# Side-chain changes in a minibinder for a cyanobacterial 2OG-Fe(II) oxygenase

A tryptophan sits in a loop of the target, with a leucine and two phenylalanines nearby, just before the chain enters a β-strand. The target is a 2OG-Fe(II) oxygenase from Cyanobacteriota, and the binder is an 87-residue miniprotein. All structures and binding outcomes described here were computed, not measured.

Target sequence: MVGSRNDWFPTSVWHFSLENYQQLNPPLLQTIYAEERRDSQGEKWSNILGWHSTDRLHERDSFDNLIQIINQNVLEVATFLQWDLQKFSLKITTCWGIINRKLASNSVHNHPNSILSGVYYLKTPENCGGIFFSDPRPASQMIVPPSIEFNLWTFPKITYKAREGTMLIFPSWLLHGVEMNMSDEDRVCISFNIGIVPINR

Starting binder: MEYEVYLDGKLVLSLIEADEEEFEKLLKELEEKKRKDPGFKLELSLEIDIEDDEARIVYRATDSNGNIQLLMKLGQSLKEYLKKFRR

Predicted structure:
């Protein structure tokens, strides 16, 4: 007897590499640190010992080049998913900076009011930690038999190493957190959420 | 197959060619510690680095106080790892 396996309901995380990040990142990095100096307390969300800016950075002119790149990459995701962009548009609804110094992390969370979420890395020292995603199927964790070796179907969690000039885009419902920064330097990134806006007529 | 073993966040062992018997012995020792200590945690995850074509299986052992007792990362090519699952 010959059987076959079908895998249903894939969960995707999109990865993009920016070729000219060495030109884009320095002024953005400077702006994020200037924002921390202006507002050292920052916002409190998922950050643990980390700093989180206000969430309207996408409205500043200094971010226009990054916003264009985000919109291009979001369009690629929407095209792959075959979303009908004649019936609605996609819009960056929030955009904020994160500075995670040594020992800083982000707790597990998702973004329930958005459709896509993402992160763009400005500074990623060695051992700074990465973003991790949890298996979205909670029933799969109720009884877990011993495995000889884990594979793509049995890992409960996957971590992406943080790399400067890279962007991840993922479904906003996907639970994620950020590992503790174990380096002596800052991990700095820009995060964003994408919402849906109906189109008239 | 590559092995990297970290103790207290520091790299203490890196093996380019796997001695699978030594690795399996270490895994058995960690499982015994988990069985004897209800606060001891052994967690496994997959870490990927697309830019450097790396996939690492991460074994993290922590005691009941949250102190890392062992952090082990087994590295291989991400592209070769994914080929095991392509059809």
């Amino acid at each position: 007897m010959v059987g076959s396996r079908n895998d249903w309901f894939p969960t995707s995380v999109w990865h993009f590499s920016l070729e000219n990040y060495q030109q884009l990142n320095p002024p953005l990095l400077q702006t994020i640190y200037a924002e921390e100096r202006r507002d050292s307390q920052g916002e409190k969300w998922s950050n643990i010992l980390g700093w989180h800016s206000t969430d309207r950075l996408h409205e500043r002119d200094s971010f226009d080049n990054l916003i264009q790149i985000i919109n291009q990459n979001v369009l690629e995701v929407a095209t792959f998913l075959q979303w009908d962009l004649q019936k609605f548009s996609l819009k960056i609804t929030t955009c904020w900076g994160i500075i995670n110094r040594k020992l800083a992390s982000n707790s597990v969370h998702n973004h329930p009011n958005s459709i896509l979420s993402g992160v763009y890395y400005l500074k990623t020292p060695e051992n700074c930690g990465g973003i991790f995603f949890s298996d979205p199927r909670p029933a799969s964790q109720m009884i877990v038999p011993p495995s000889i070796e884990f594979n793509l179907w049995t890992f409960p969690k996957i971590t992406y190493k943080a790399r400067e000039g890279t962007m991840l885009i993922f479904p906003s419902w996907l639970l994620h957190g950020v590992e503790m920064n174990m380096s002596d330097e800052d991990r700095v990134c820009i995060s964003f959420n994408i919402g849906i806006v109906p189109i008239n007529r | 197959m590559e092995y990297e073993v970290y103790l207290d966040g520091k790299l203490v062992l890196s093996l380019i060619e796997a001695d699978e018997e030594e690795f399996e012995k270490l895994l058995k020792e960690l499982e015994e510690k988990k069985r004897k200590d209800p606060g001891f945690k052994l967690e496994l995850s997959l870490e990927i680095d697309i830019e450097d074509d790396e996939a690492r299986i991460v074994y993290r052992a922590t005691d009941s106080n949250g102190n890392i007792q062992l952090l082990m990362k087994l590295g291989q090519s991400l592209k070769e790892y994914l080929k095991k699952f392509r059809r």

In the starting model, binder strand 3 paired with the target strand through backbone hydrogen bonds, while binder helix 2 lay against the tryptophan's loop. Each trial altered the best design so far, called the reference, and was compared with it.

## Trial 1: S45M

Binder S45, in strand 3, lay against target K157. In silico, the S45M variant's affinity was on par with the reference. Methionine kept that contact, and binder R60 gained a salt bridge to target E179, apparently to little effect. Serine stayed.

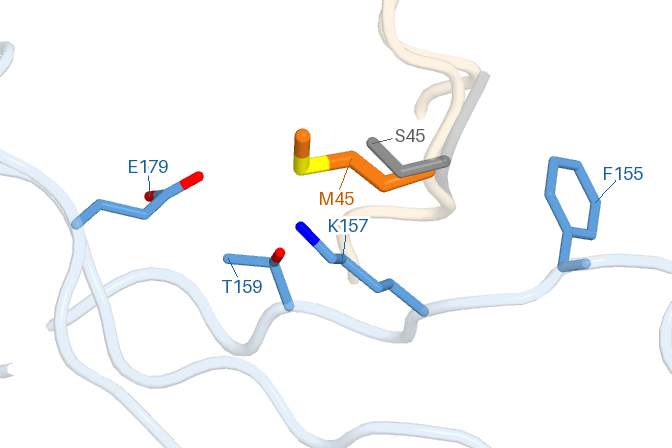
S45M, with the old side chain gray, the new one orange, and target F155, K157, T159 and E179 blue. Throughout, dashed lines are the polar contacts of just the one model drawn; a bond that most other predictions lack is treated as absent in the text.

## Trial 2: E51L/L70I

Binder E51, in the loop after strand 3, hydrogen-bonded to target H15 and S17 and rested against R163 and T166. Binder L70, in strand 5, had no steady partner. With E51L/L70I, predicted affinity rose greatly, and this variant became the reference.

L51 packed against target H15, R163 and T166, I70 grazed target M182, and binder Y81 gained contact with target F155. Leucine may have avoided the cost of stripping water from a carboxylate, but neither change was tested alone, so the credit belongs to the pair.

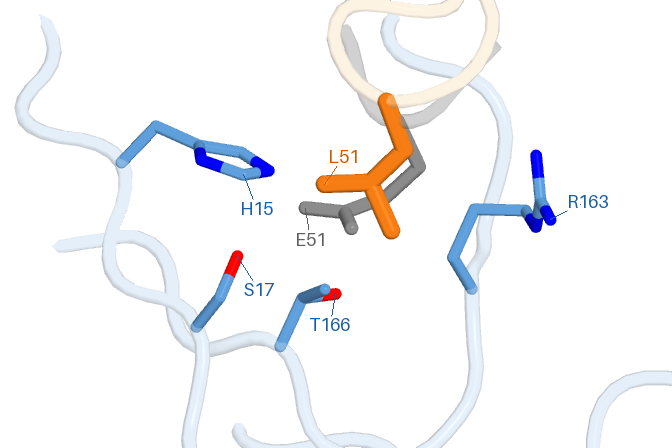
E51L beside target H15, S17, R163 and T166.

## Trial 3: L15I

Binder L15, in strand 2, brushed target N127 and M182. When L15I was made, binding was predicted to be comparable. Isoleucine kept only a light touch on N127, probably too peripheral to matter, and was not retained.

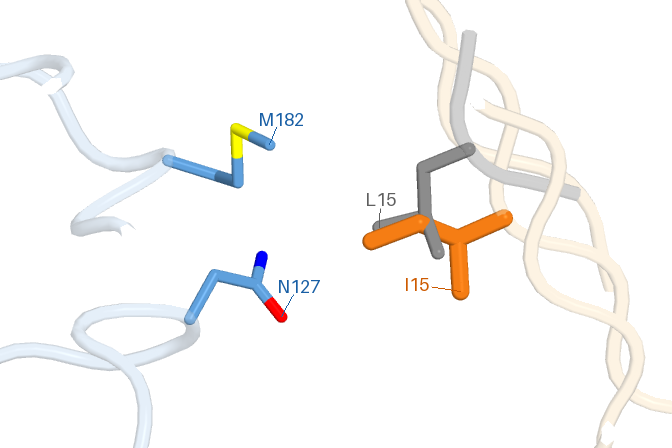
L15I near target N127 and M182.

## Trial 4: L44P

Binder L44, early in strand 3, rested on target F150. The L44P variant's computed affinity improved over the reference, and the change was carried forward.

Proline contacted both F150 and P156 of the target. Binder V5 and Y59 gained contacts with target M182 and F150, respectively, while binder Y81 left target F155 and binder K84 lost its salt bridge to target E149. Proline often disrupts strands, but here its compact ring may have fitted the target loop more closely.

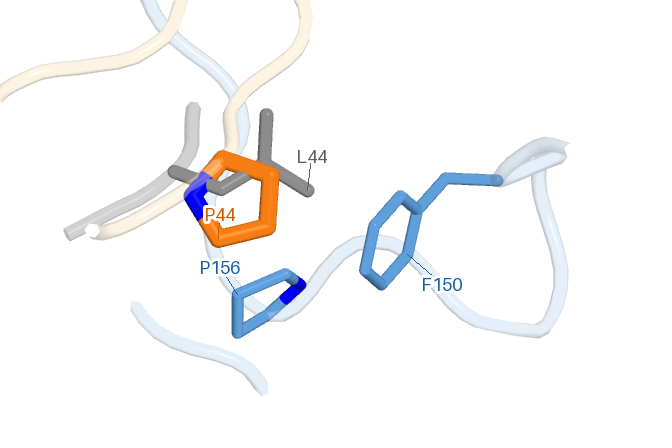
L44P with target F150 and P156.

## Trial 5: L51F

Binder L51 lay against target H15, R163 and T166. L51F lowered the predicted affinity, so leucine stayed. Phenylalanine kept R163 and T166 but exchanged H15 for S17, suggesting that a broad, flat ring fitted this patch less well than leucine.

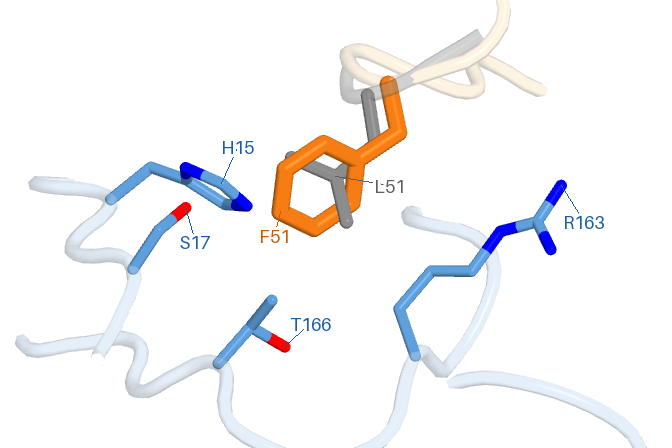
L51F among target H15, S17, R163 and T166.

## Trial 6: L82M

Binder L82, in helix 2, touched target L152. With L82M, binding was expected to be similar, and the reference stood. Methionine reached the same partner, so either nonpolar side chain seemed adequate.

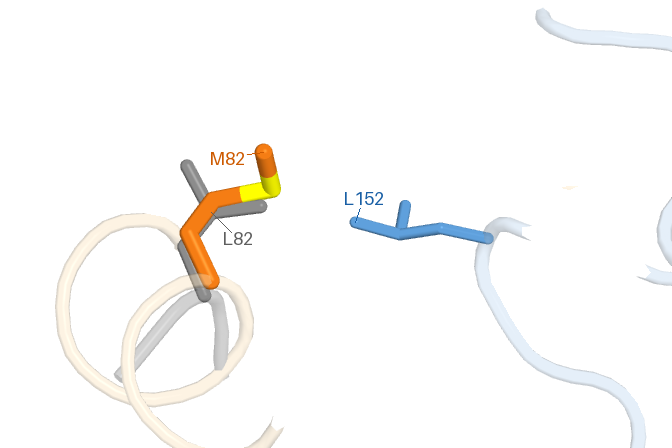
L82M next to target L152.

## Trial 7: F85V

Binder F85, in helix 2, spanned target N151, L152 and the loop tryptophan, W153. The F85V variant's modelled affinity was about level with the reference, which was kept. Valine touched only L152, and binder I70 lost contact with target M182. Reaching the tryptophan apparently added little.

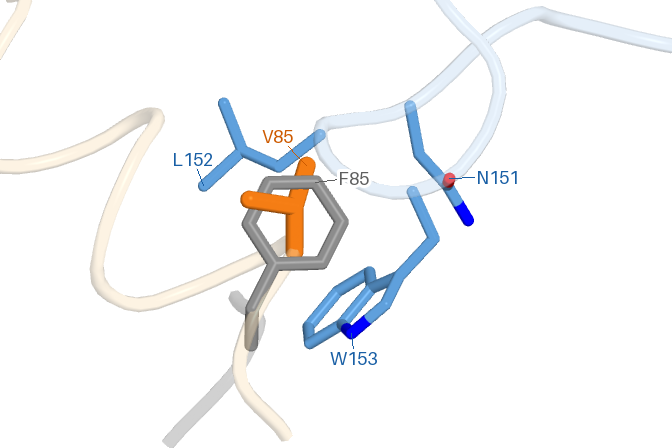
F85V with target N151, L152 and W153.

## Trial 8: L13A

Binder L13, in strand 2, packed against target M182. Relative to the reference, L13A raised the predicted affinity, and the change was adopted.

Alanine only grazed target M180 and M182, and binder L15 lost contact with M182. However, hydrogen bonds appeared from the backbone of binder Y6 to target K102, and from binder S45 to target T159 and the K157 backbone. Removing bulk may have let the neighbouring strands settle closer to the target.

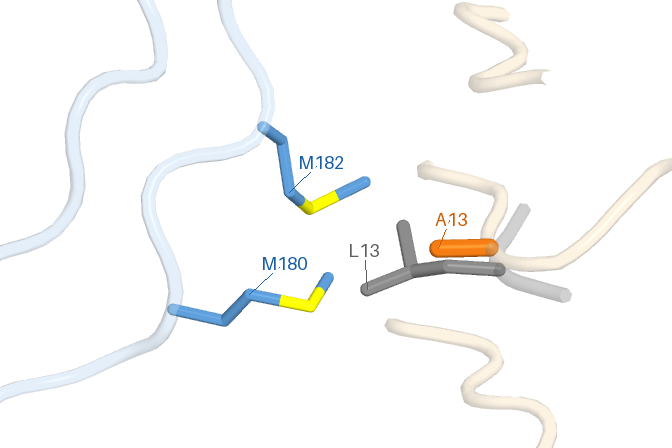
L13A near target M180 and M182.

## Trial 9: S45F

Binder S45 now lay against target K157 and hydrogen-bonded to its backbone and to T159. When S45F was made, predicted binding was comparable, and serine stayed. Phenylalanine packed against both residues, perhaps compensating for the lost hydrogen bonds.

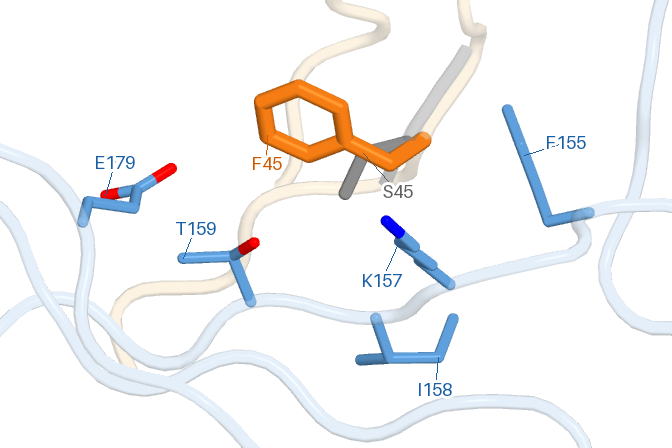
S45F with target F155, K157, I158, T159 and E179.

## Trial 10: L51H/K84Y

Binder L51 contacted target H15, R163 and T166, whereas binder K84, in helix 2, had no steady partner. In silico, the L51H/K84Y variant's affinity declined, and both changes were dropped. Histidine retained only R163, and tyrosine made no lasting contact. Lost packing at position 51 is the likelier cause, though K84Y cannot be excluded.

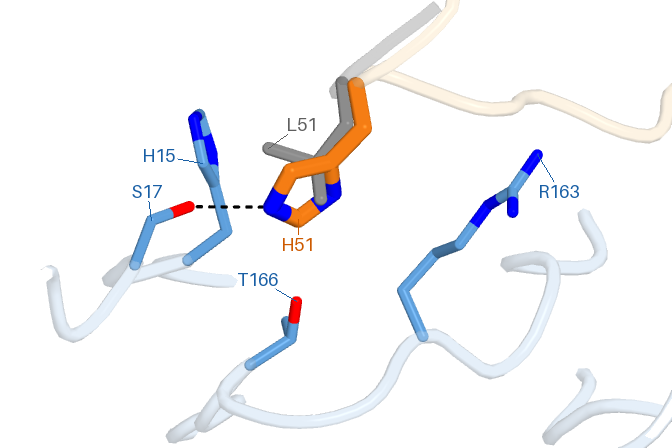
L51H beside target H15, S17, R163 and T166.

## Trial 11: I48Y

Binder I48, in strand 3, rested on target Y160 and paired its backbone with target T159 and K161. I48Y lowered the computed affinity and was set aside.

Tyrosine preserved those contacts, but binder S45 lost its hydrogen bonds, binder F85 left target L152, and binder R56 approached the similarly charged target K161. The large ring may have nudged the binder out of position.

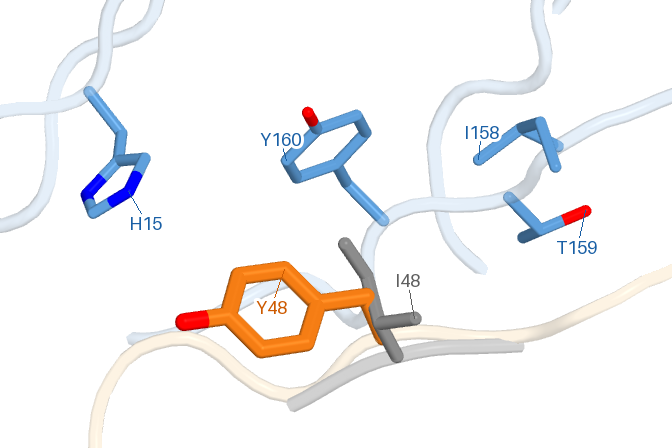
I48Y with target H15, I158, T159 and Y160.

## Trial 12: F85Y

Binder F85 still covered target N151, L152 and W153. With F85Y, binding was predicted to be much the same, and the reference stood. Tyrosine kept the same partners, its hydroxyl apparently neither helping nor hindering.

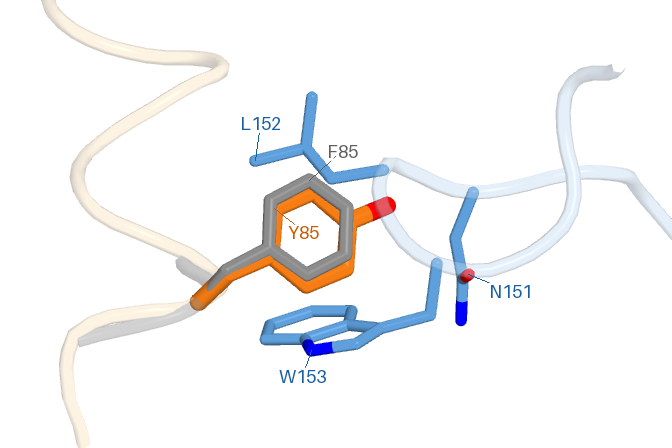
F85Y beside target N151, L152 and W153.

## Trial 13: Y6W

Binder Y6, in strand 1, made a backbone hydrogen bond to target K102. The Y6W variant's computed affinity was on par with the reference, so tyrosine stayed. The bond survived, as might be expected of a contact that does not use the side chain.

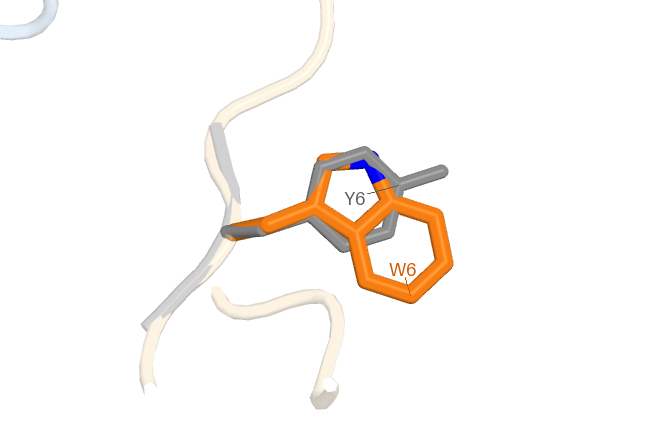
Y6W, with no target residue close enough to be drawn.

## Trial 14: D49T/K73H

Binder D49, in strand 3, formed salt bridges with target K161 and R163, while binder K73, in strand 5, brushed target E149. D49T/K73H lowered the predicted affinity, and neither change was kept.

Threonine touched K161 and R163 but could not pair with their charges, and histidine had no steady contact. Binder S45 also lost its hydrogen bonds, and binder I57 left target E149. The missing salt bridges are a plausible cause, although the changes were not separated.

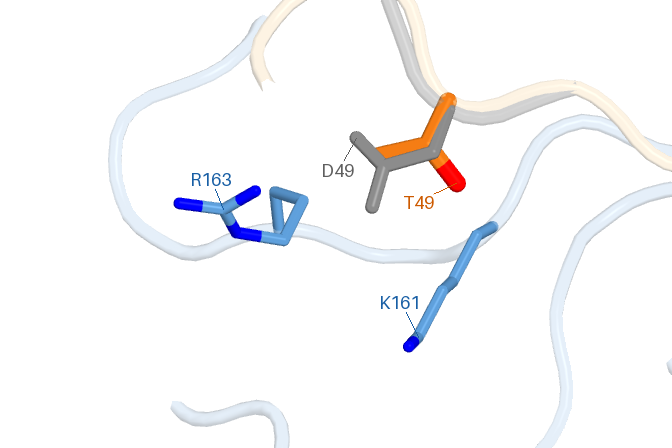
D49T with target K161 and R163.

## Trial 15: Y81E

Binder Y81, in helix 2, leaned on target L152. When Y81E was made, modelled binding was poorer, and tyrosine stayed. Glutamate found no steady partner, and binder R56 moved near the positive charge of target K161. A carboxylate was probably a poor substitute for a ring beside this largely nonpolar loop.

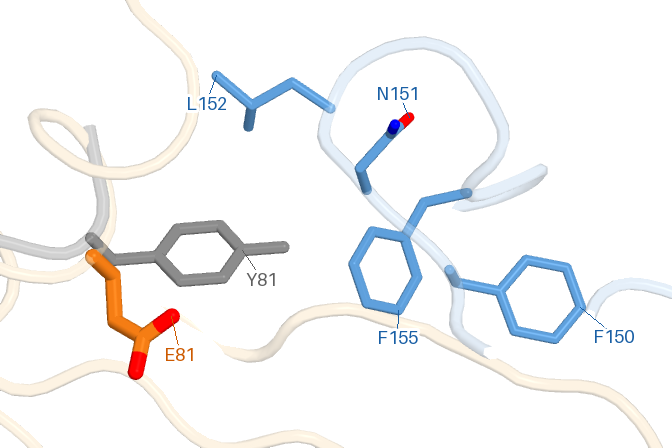
Y81E near target F150, N151, L152 and F155.

## Trial 16: L46N

Binder L46, midway along strand 3, packed against target F155 and I158 and paired its backbone with K157 and T159. The L46N variant's predicted affinity fell far below that of the reference, which was kept. The variant could not be placed reliably on the target, so its contacts are unknown. A polar amide in this hydrophobic spot may have undermined both packing and strand pairing.

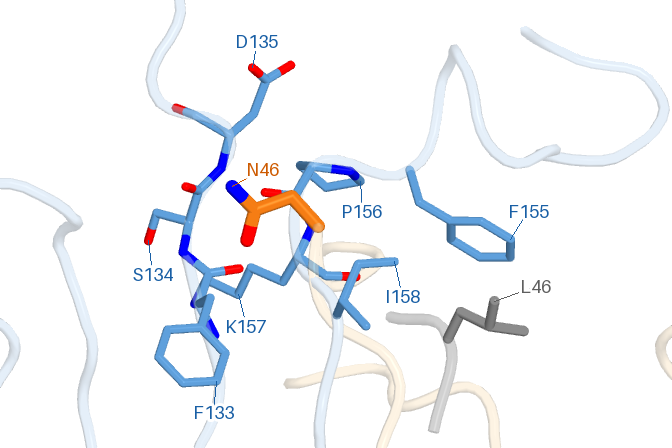
L46N laid onto the reference's pose, with target residues including F155, P156, K157 and I158.

## Trial 17: Y3A/I48L

Binder Y3, in strand 1, lay against target N127 and M182 and hydrogen-bonded to the M182 backbone. Binder I48 rested on target Y160. Y3A/I48L neither raised nor lowered the predicted affinity appreciably, and was not adopted.

Alanine only skimmed the old partners, while leucine kept the strand pairing and Y160 and added target I158. Binder M1 and V5 gained contacts as Y6 and L7 lost theirs. Both changes may have been neutral, or their effects may have cancelled.

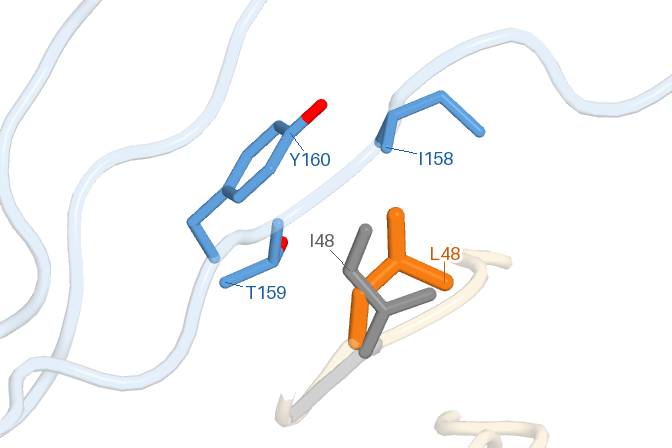
I48L with target I158, T159 and Y160.

## Trial 18: I48V

Binder I48 still touched target Y160, with its backbone bonded to T159 and K161. With I48V, binding was expected to be comparable, and isoleucine stayed. Valine preserved these contacts, suggesting that the position accepted aliphatic side chains more readily than a bulky ring.

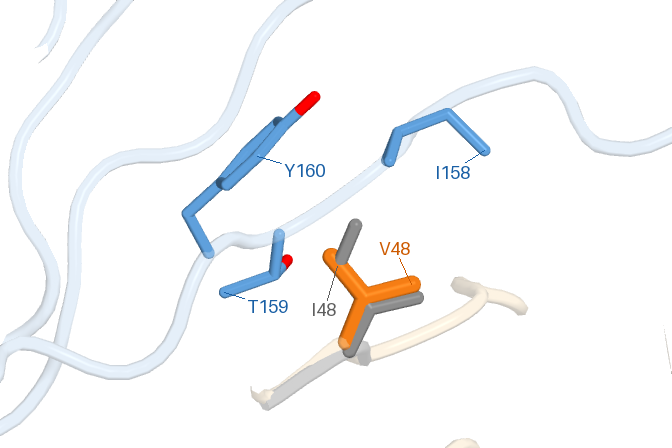
I48V beside target I158, T159 and Y160.

## The design carrying L13A/L44P/E51L/L70I

The best design overall was the reference established in trial 8. It was predicted to bind far better than the start, and its interface was modelled with confidence.

Final binder: MEYEVYLDGKLVASLIEADEEEFEKLLKELEEKKRKDPGFKLEPSLEIDILDDEARIVYRATDSNGNIQILMKLGQSLKEYLKKFRR

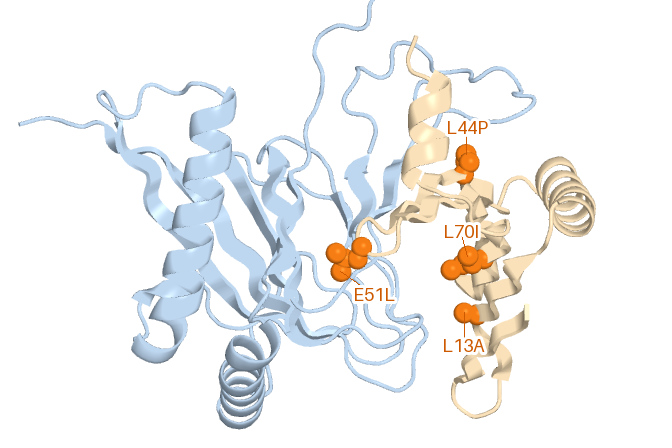
The final complex, with the target pale blue, the binder pale orange, and side chains that differ from the start as orange spheres.

## What this target wants from a binder

The predictions favored a binder strand paired with target K157 through K161. Along it, they favored leucine at binder position 46 against target F155 and I158, a modest aliphatic residue at 48 against target Y160, and proline at 44 against target F150 and P156. Aspartate at 49, facing target K161 and R163, was probably preferred, although that evidence came from a paired change. Leucine appeared best among the residues tried at 51, and arrived together with isoleucine at 70.

Around this core, the predictions favored a small side chain at binder position 13 and tyrosine over glutamate at 81. Positions 6, 15, 45, 82 and 85 tolerated the substitutions tried. The changes to avoid, by the same predictions, were aromatic rings at 48 or 51, a negative charge at 81, probably the loss of charge at 49, and above all a polar residue such as asparagine at 46.